How does a binder grip a surface where a few hydrophobic side chains lie among charged and polar ones? It has to cover the greasy atoms while leaving the polar groups either a partner or access to water. That is the problem posed by this site, formed from strands and loops, on large ribosomal subunit protein uL24 from Bacillota.

Our target: MAVLHYKKGDEVVVLSGKDKGRHGKIQKVLPKDNAVVIEGINLAKKHAKPTKANPQGGVIDKSLPMDISKVMVICSGCNKPTRIRRDRAVDGALVRICRHCGRTLD

Our starting binder, a nanobody: EVQLQESGGGLVQAGGSLRLSCAASGSINELNVMGWYRQAPGKQREVVAVIFGDGWANYVDSVKGRFTISRDNAKNTVYLQMNSLKPEDTAVYYCNVMSILNLDREEWGKGTLVTVSS

Here is the predicted structure of the unmutated complex.
């Protein structure tokens, strides 16, 4: 499944919608929803209930899930947005390969 | 098809500065990722800096704190300010542009030579 090509901590660029052209870091991968949550992207207002840590509560910004078709990973090796290919490393482990430069991601 | 023209290269002593410019023949917007790459003799081309449409930039570790990439979309131009130059920065520097919507369409400039003497 294509969503399994993405990991928490990946840098991504947004391809469409209100945040198109912006970048962000994946905070969470949601395989069942075919989606990711990206820090500072797809923000919506949410009312936070009072807690002992935040007794006043208030309105906060929350990054909502975004379909993986709307994002693309940024290769840490060549610093370009890229599609990902999975392959087997020399030791047999599955790794993610940048289709642009051929380096392993991670 | 976008054509890219680099300028600003030359000979400079170590510790000096240069500013590279790259003018694009077409419109540049938030969907374009632009960058500077370099190739020293006998070595593979390597990334130097990349700038995204939102102004986020990333640098190879060896230039962090010394080089600054910037872009001026109104002038269809990307810049590389190179400070505290070292002899190991000697290379041909290439400008690059791509669209995040079509990664197969990547354009390169012809390059500008930077020579840093010790």
């Amino acid at each position: 499944m294509a969503v399994l090509h993405y990991k928490k901590g990946d840098e991504v660029v947004v391809l469409s919608g209100k945040d198109k052209g912006r970048h962000g870091k994946i905070q969470k991968v949601l395989p069942k929803d075919n989606a990711v949550v990206i820090e500072g992207i797809n923000l919506a207002k949410k009312h936070a209930k009072p807690t002992k840590a935040n007794p006043q509560g208030g309105v906060i910004d929350k990054s909502l899930p975004m379909d993986i078709s709307k994002v693309m990973v940024i290769c840490s090796g060549c610093n370009k947005p890229t599609r990902i290919r999975r392959d087997r490393a020399v030791d047999g482990a599955l790794v993610r390969i940048c289709r642009h430069c051929g380096r392993t991601l991670d | 098809e976008v054509q890219l023209q680099e300028s600003g290269g030359g000979l400079v002593q170590a510790g000096g500065s240069l500013r590279l410019s790259c003018a694009a023949s077409g419109s540049i917007n938030e969907l374009n990722v632009m960058g500077w790459y370099r190739q020293a003799p006998g070595k593979q081309r390597e990334v130097v800096a990349v700038i995204f449409g939102d102004g986020w930039a990333n640098y190879v570790d060896s230039v962090k704190g010394r080089f600054t990439i910037s872009r001026d979309n109104a002038k269809n131009t990307v810049y590389l300010q190179m400070n505290s130059l070292k002899p190991e920065d000697t290379a041909v520097y290439y400008c690059n542009v791509m669209s995040i919507l079509n990664l197969d369409r990547e354009e390169w400039g012809k390059g500008t030579l930077v020579t840093v003497s010790s």

None of these binders has been made or tested, so every structure and binding effect is a prediction. Residues are numbered sequentially along each chain, without an antibody scheme. Each step makes replacements in the parent, the best binder so far.

Does binding survive W56T intact? No, it is predicted to weaken. In CDR2, W56 lies against the target's E11, H23 and I74 and hydrogen-bonds to H23. Threonine probably cannot span that surface, and the variant has no reliable placement.

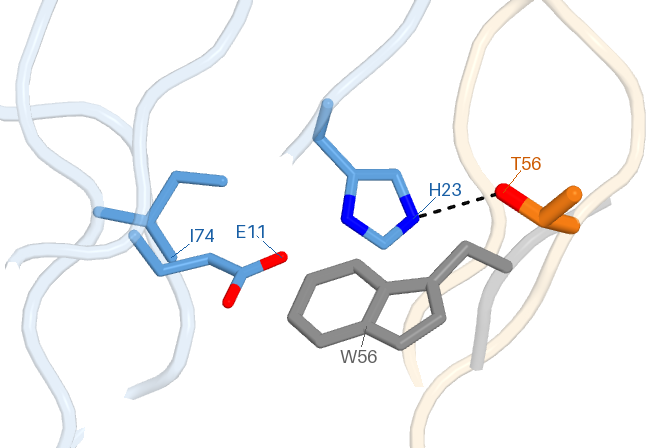
W56T beside target E11, H23 and I74, with the old side chain gray, the new one orange and target residues blue. These views use one predicted model apiece and draw its polar contacts as dashes; the text counts only contacts that most of the models share.

Weaker or stronger: the binder with E30Y/G53A/D54L? Weaker, by prediction. D54 rests on target R22 and hydrogen-bonds to both the backbone and side chain of H23, while binder E30 and G53 only graze the target. Leucine's side chain cannot make such bonds, a plausible cause, though the three replacements are not separated.

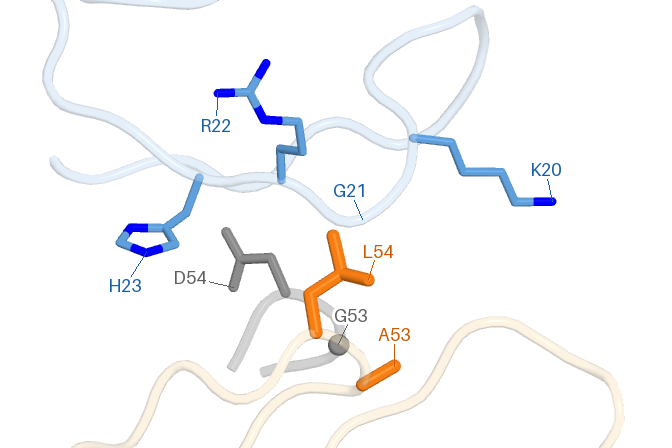
D54L and G53A near target K20, G21, R22 and H23.

Is V33W/D54L a gain-of-affinity change? No, it reduces predicted affinity. The aspartate is lost again, and V33 in CDR1, which touches target P81, becomes much bulkier. Crowding may add to the cost, but no dependable pose emerges to show it.

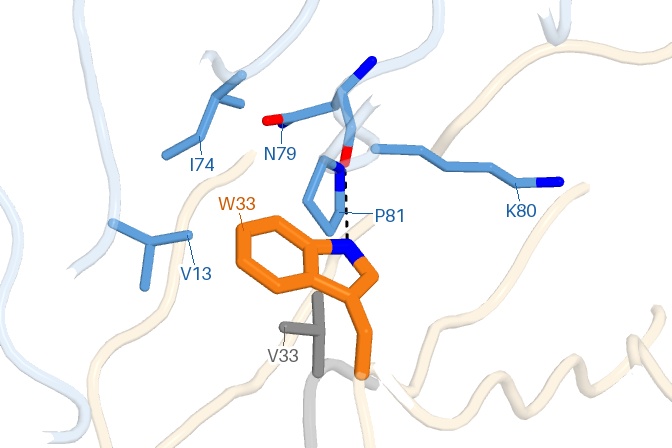
V33W near target V13, I74, N79, K80 and P81.

Is the E30D/L31K/V33E variant a stronger or weaker binder than the parent? Far weaker, as modelled. Binder L31 leans on target K20, so a lysine here could bring like charges together, while V33E puts a charge where valine meets the nonpolar ring of target P81. Either might explain why the variant finds no settled position.

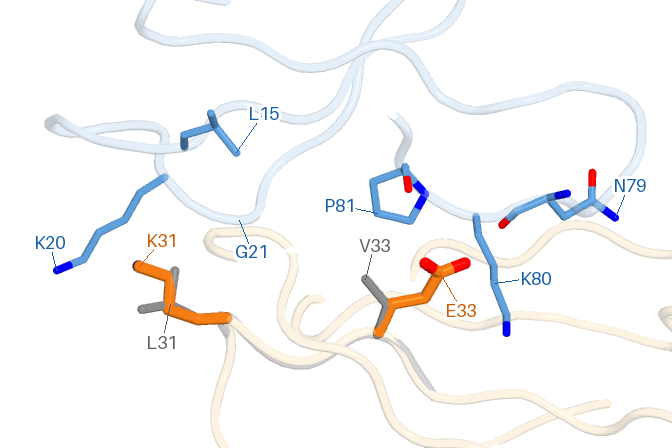
L31K and V33E laid onto the parent's pose, near target K20, K80 and P81.

In which direction does E30D/W56Y shift affinity? Downward, the prediction says. Binder E30 hardly reaches the target, so suspicion falls on position 56. Tyrosine is still aromatic, but its smaller ring may not cover target E11, H23 and I74 as tryptophan does.

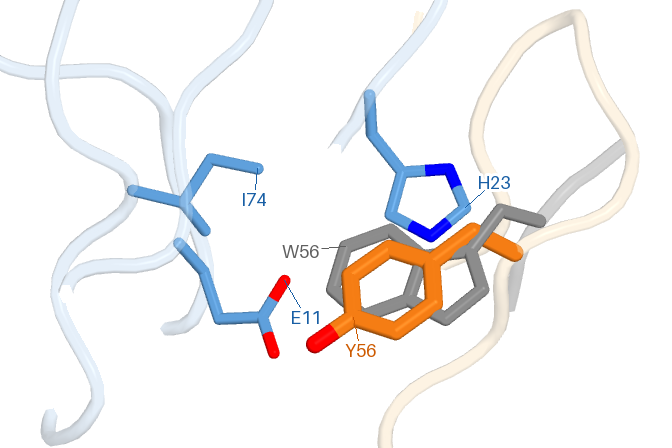
W56Y beside target E11, H23 and I74.

What is your verdict on L31Y/D54T/W56L: a help, a hindrance, or neither? A large hindrance to predicted binding. Both binder residues that hydrogen-bond to target H23 go at once, along with the leucine against target K20. With no trustworthy pose, we cannot divide the blame.

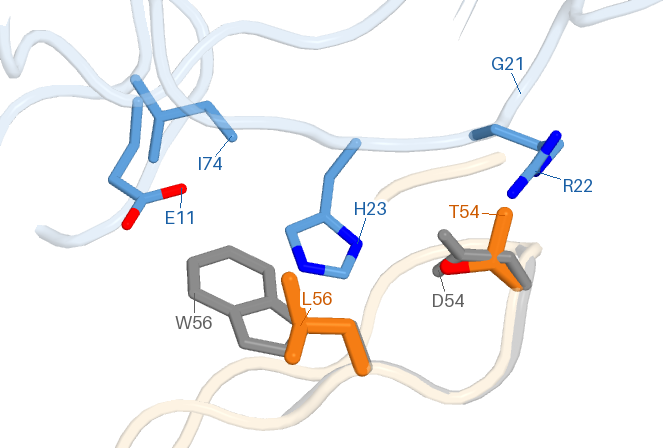
D54T and W56L laid onto the parent's pose, near target E11, R22, H23 and I74.

Does binding come through D54S intact? No, it is predicted to weaken sharply. Here the aspartate changes alone. Serine is polar but shorter and uncharged, so the site seems to need aspartate's reach toward target H23, its negative charge beside target R22, or both.

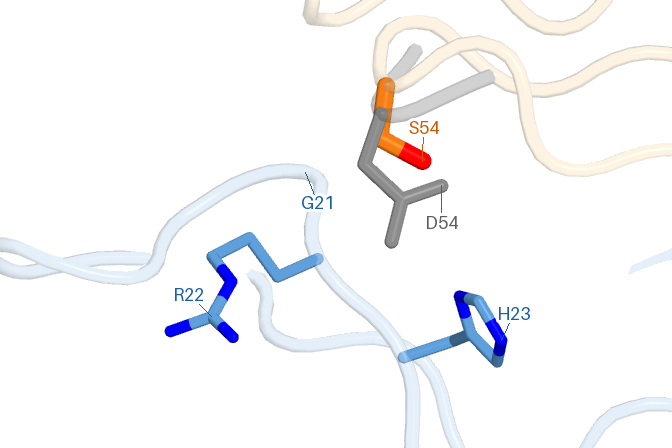
D54S beside target G21, R22 and H23.

Weaker or stronger with W56R? Much weaker, as computed. Arginine might seem a partner for target E11, but no convincing complex results. A flexible, charged chain is probably a poor substitute for a broad ring over target H23 and I74.

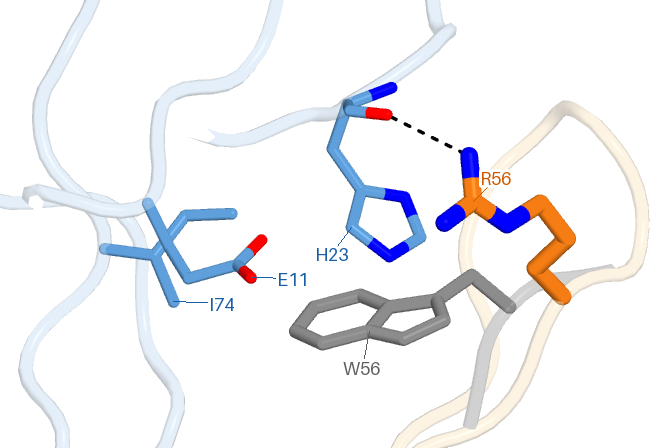
W56R beside target E11, H23 and I74.

Does G53T/N96D gain affinity? No, predicted affinity falls. Binder G53 only brushes target G21, and N96 in CDR3 only brushes target K80, so the contacts explain little. Threonine may strain the CDR2 loop where glycine fits easily.

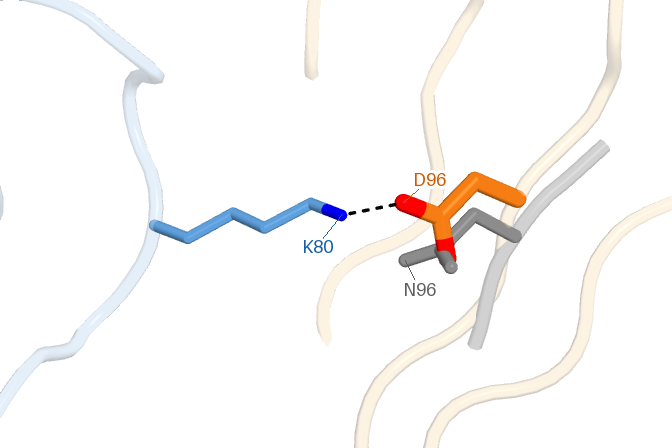
N96D beside target K80.

Is the N58F variant a stronger or weaker binder than the parent? Far weaker, by prediction. N58 in CDR2 touches target N79 and hydrogen-bonds to it. Phenylalanine offers that amide a rigid, wholly nonpolar ring, which may fit neither its space nor its chemistry. The starting design remains the parent.

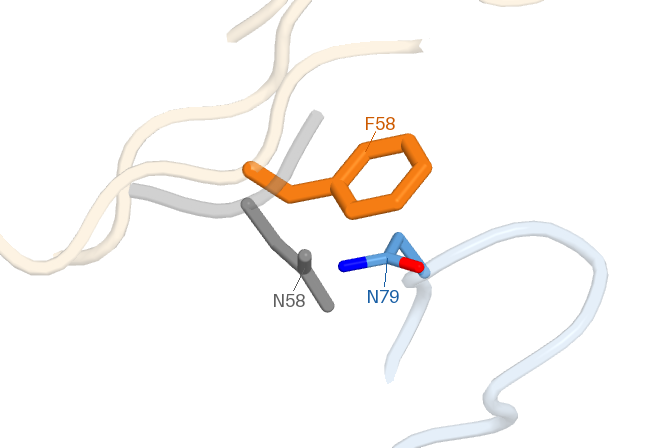
N58F beside target N79.

Which way does F52Y shift affinity? Upward, as modelled. This CDR2 ring keeps its place on the hydrophobic patch of target V13, I74 and P81, and the added hydroxyl hydrogen-bonds to the backbone of target N79. The gain likely comes from satisfying a polar group without giving up the packing. F52Y is carried forward.

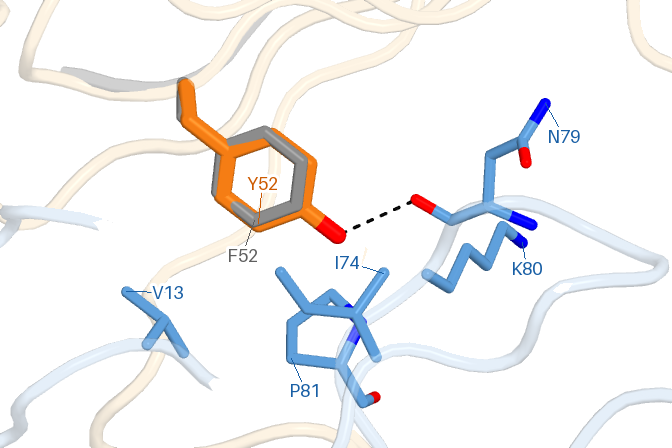
F52Y among target V13, I74, N79, K80 and P81.

And your verdict on N58F in this new parent: help, hindrance, or neither? Again a large hindrance to predicted binding. The hydrogen bond from position 58 to target N79 is removed, and binder Y52 does not rescue the pose.

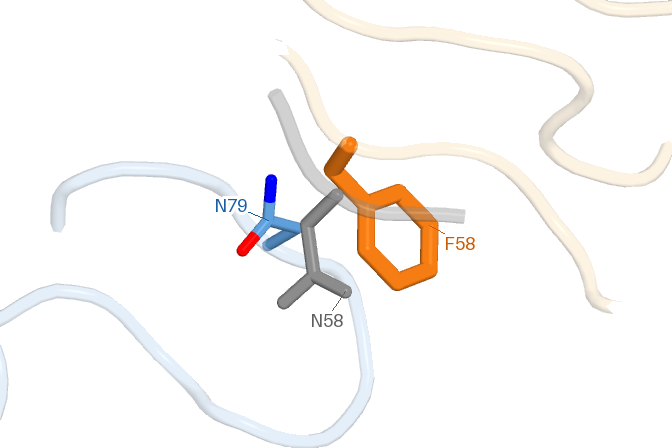
N58F and target N79.

Does binding survive N58R/M98F intact? Yes, and it is predicted to improve. R58 still touches target N79, though without the hydrogen bond, and F98 in CDR3 takes over methionine's contacts with target K80 and P81. Elsewhere, binder W56 regains contact with target E11, while binder V33, Y37 and V47 lose touch with target P81, K80 and C78, respectively.

These contacts do not clearly explain the gain, and neither replacement can claim it alone. They do suggest that the hydrogen bond from 58 is dispensable, so phenylalanine's trouble there may be its shape or lack of polarity. Both replacements join the parent.

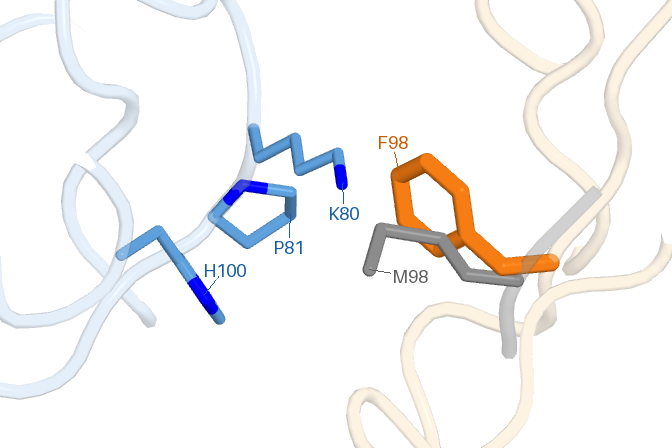
M98F beside target K80, P81 and H100.

Weaker or stronger: the binder with L31A/G53S? Weaker, in the prediction. S53 gains a hydrogen bond to the backbone of target G21, but A31 loses leucine's hold on target K20. An exposed hydrogen bond competes with water and may not repay the lost packing.

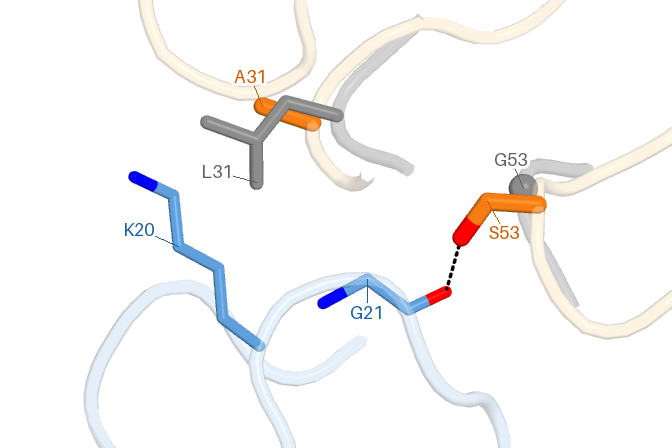
L31A and G53S beside target K20 and G21.

Is W56Q a gain-of-affinity replacement? No, it greatly reduces computed affinity. Glutamine can donate a hydrogen bond, but in this parent W56 simply lies across target E11, H23 and I74. That points to the ring's broad surface as what matters.

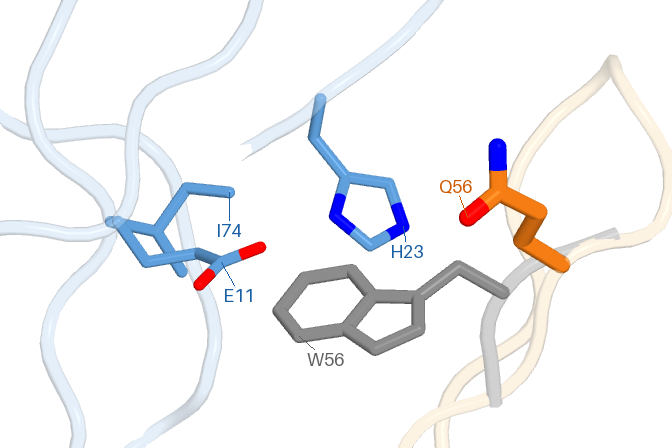
W56Q beside target E11, H23 and I74.

Is the L31W/W56I/L103K variant stronger or weaker than the parent? Far weaker, as modelled, with no dependable pose. Besides removing the ring at 56 and adding bulk beside target K20, it puts a charge where L103 in CDR3 meets target M72, P81 and H100. Any of these could contribute.

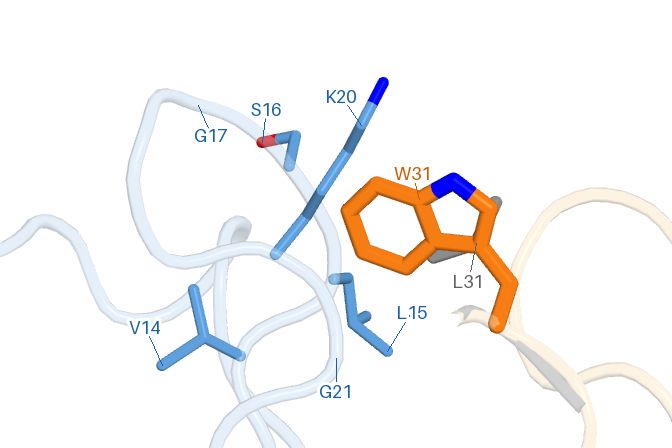
L31W laid onto the parent's pose, near target L15, K20 and G21.

In which direction does Y52R/R58K move affinity? Steeply downward, by prediction. Lysine keeps the charge at 58, but Y52R trades the ring and its bond to target N79 for a charge facing target V13, I74 and P81. That is the likelier culprit, though it is not isolated.

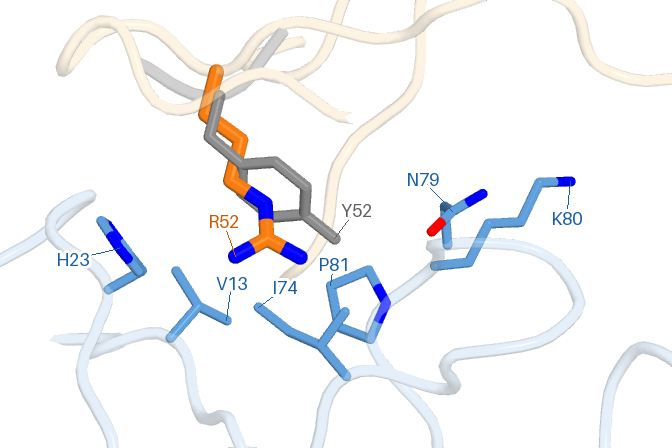
Y52R laid onto the parent's pose, near target V13, I74, N79 and P81.

Would you call V50T/F98Y/L103I a help, a hindrance, or neither? A help to predicted binding. T50 in CDR2, about the size of valine, stays against target N79 and adds a hydrogen bond to it. Binder Y98 and I103 keep their predecessors' partners. Binder R58 now touches target S76 and bonds to the backbone of target C75, while binder D54 loses its bond to the side chain of target H23.

Better pairing of polar groups may explain the gain, but the credit belongs to the set. All three replacements are carried forward.

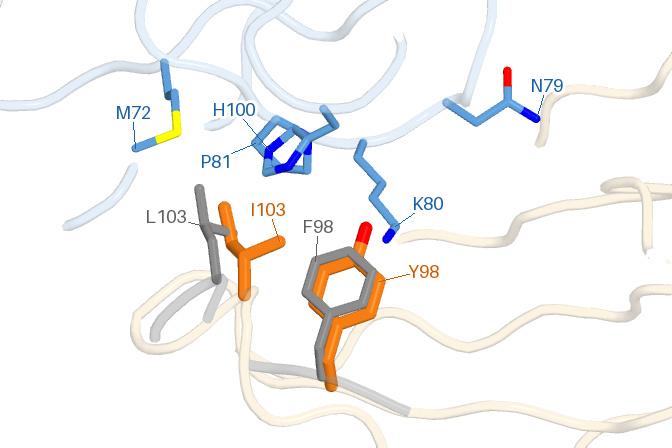
L103I and F98Y near target M72, N79, K80, P81 and H100.

Does binding survive L31P/Y52F/G53S intact? No, it is predicted to weaken greatly. P31 touches target K20 and G21, but F52 loses the bond to target N79 and only skims V13 and I74, and S53 finds no lasting partner. Binder E30 and D54 slip off target K20 and R22, and binder T50 loses its hydrogen bond. Since phenylalanine packs well in the starting design, the missing hydroxyl is probably not the whole story, and the loops may have shifted. The parent stands.

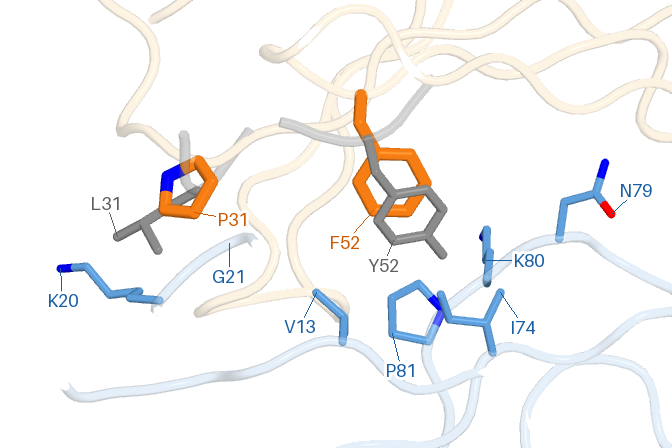
Y52F and L31P near target V13, K20, G21, I74 and N79.

The best design therefore carries V50T/F52Y/N58R/M98Y/L103I. It is predicted to bind far better than the start, with a confidently modelled interface.

Its sequence: EVQLQESGGGLVQAGGSLRLSCAASGSINELNVMGWYRQAPGKQREVVATIYGDGWARYVDSVKGRFTISRDNAKNTVYLQMNSLKPEDTAVYYCNVYSILNIDREEWGKGTLVTVSS

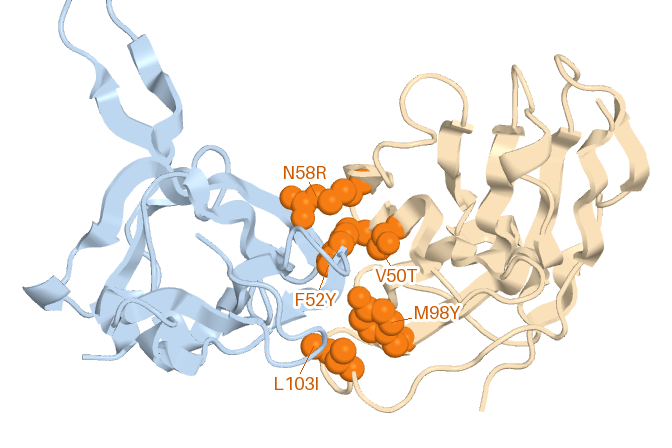
The final complex, with the target pale blue, the binder pale orange and side chains that differ from the start as orange spheres.

So what does this target want? The predictions favor two aromatic anchors in the binder's CDR2: tyrosine at 52, covering target V13, I74 and P81 while bonding to the N79 backbone, and tryptophan at 56, across target E11, H23 and I74. Between them they favor aspartate at 54, facing target R22 and H23. Around target N79, the binder's T50 and R58 offer both packing and hydrogen bonds, though each is supported only in combination with other replacements.

The favored binder also keeps L31 against target K20, Y98 on target K80 and P81, and aliphatic side chains at 100 and 103, the first on target V13 and L15, the second on M72, P81 and H100. Its E106 forms a salt bridge with target K80, although neither binder E106 nor I100 is ever varied. The predictions argue against removing the binder's W56 or D54 or putting phenylalanine at 58 and, less directly, against changing L31 or G53 or placing charges on the hydrophobic patch. Above all, they favor adding a hydrogen bond while keeping the packing already in place.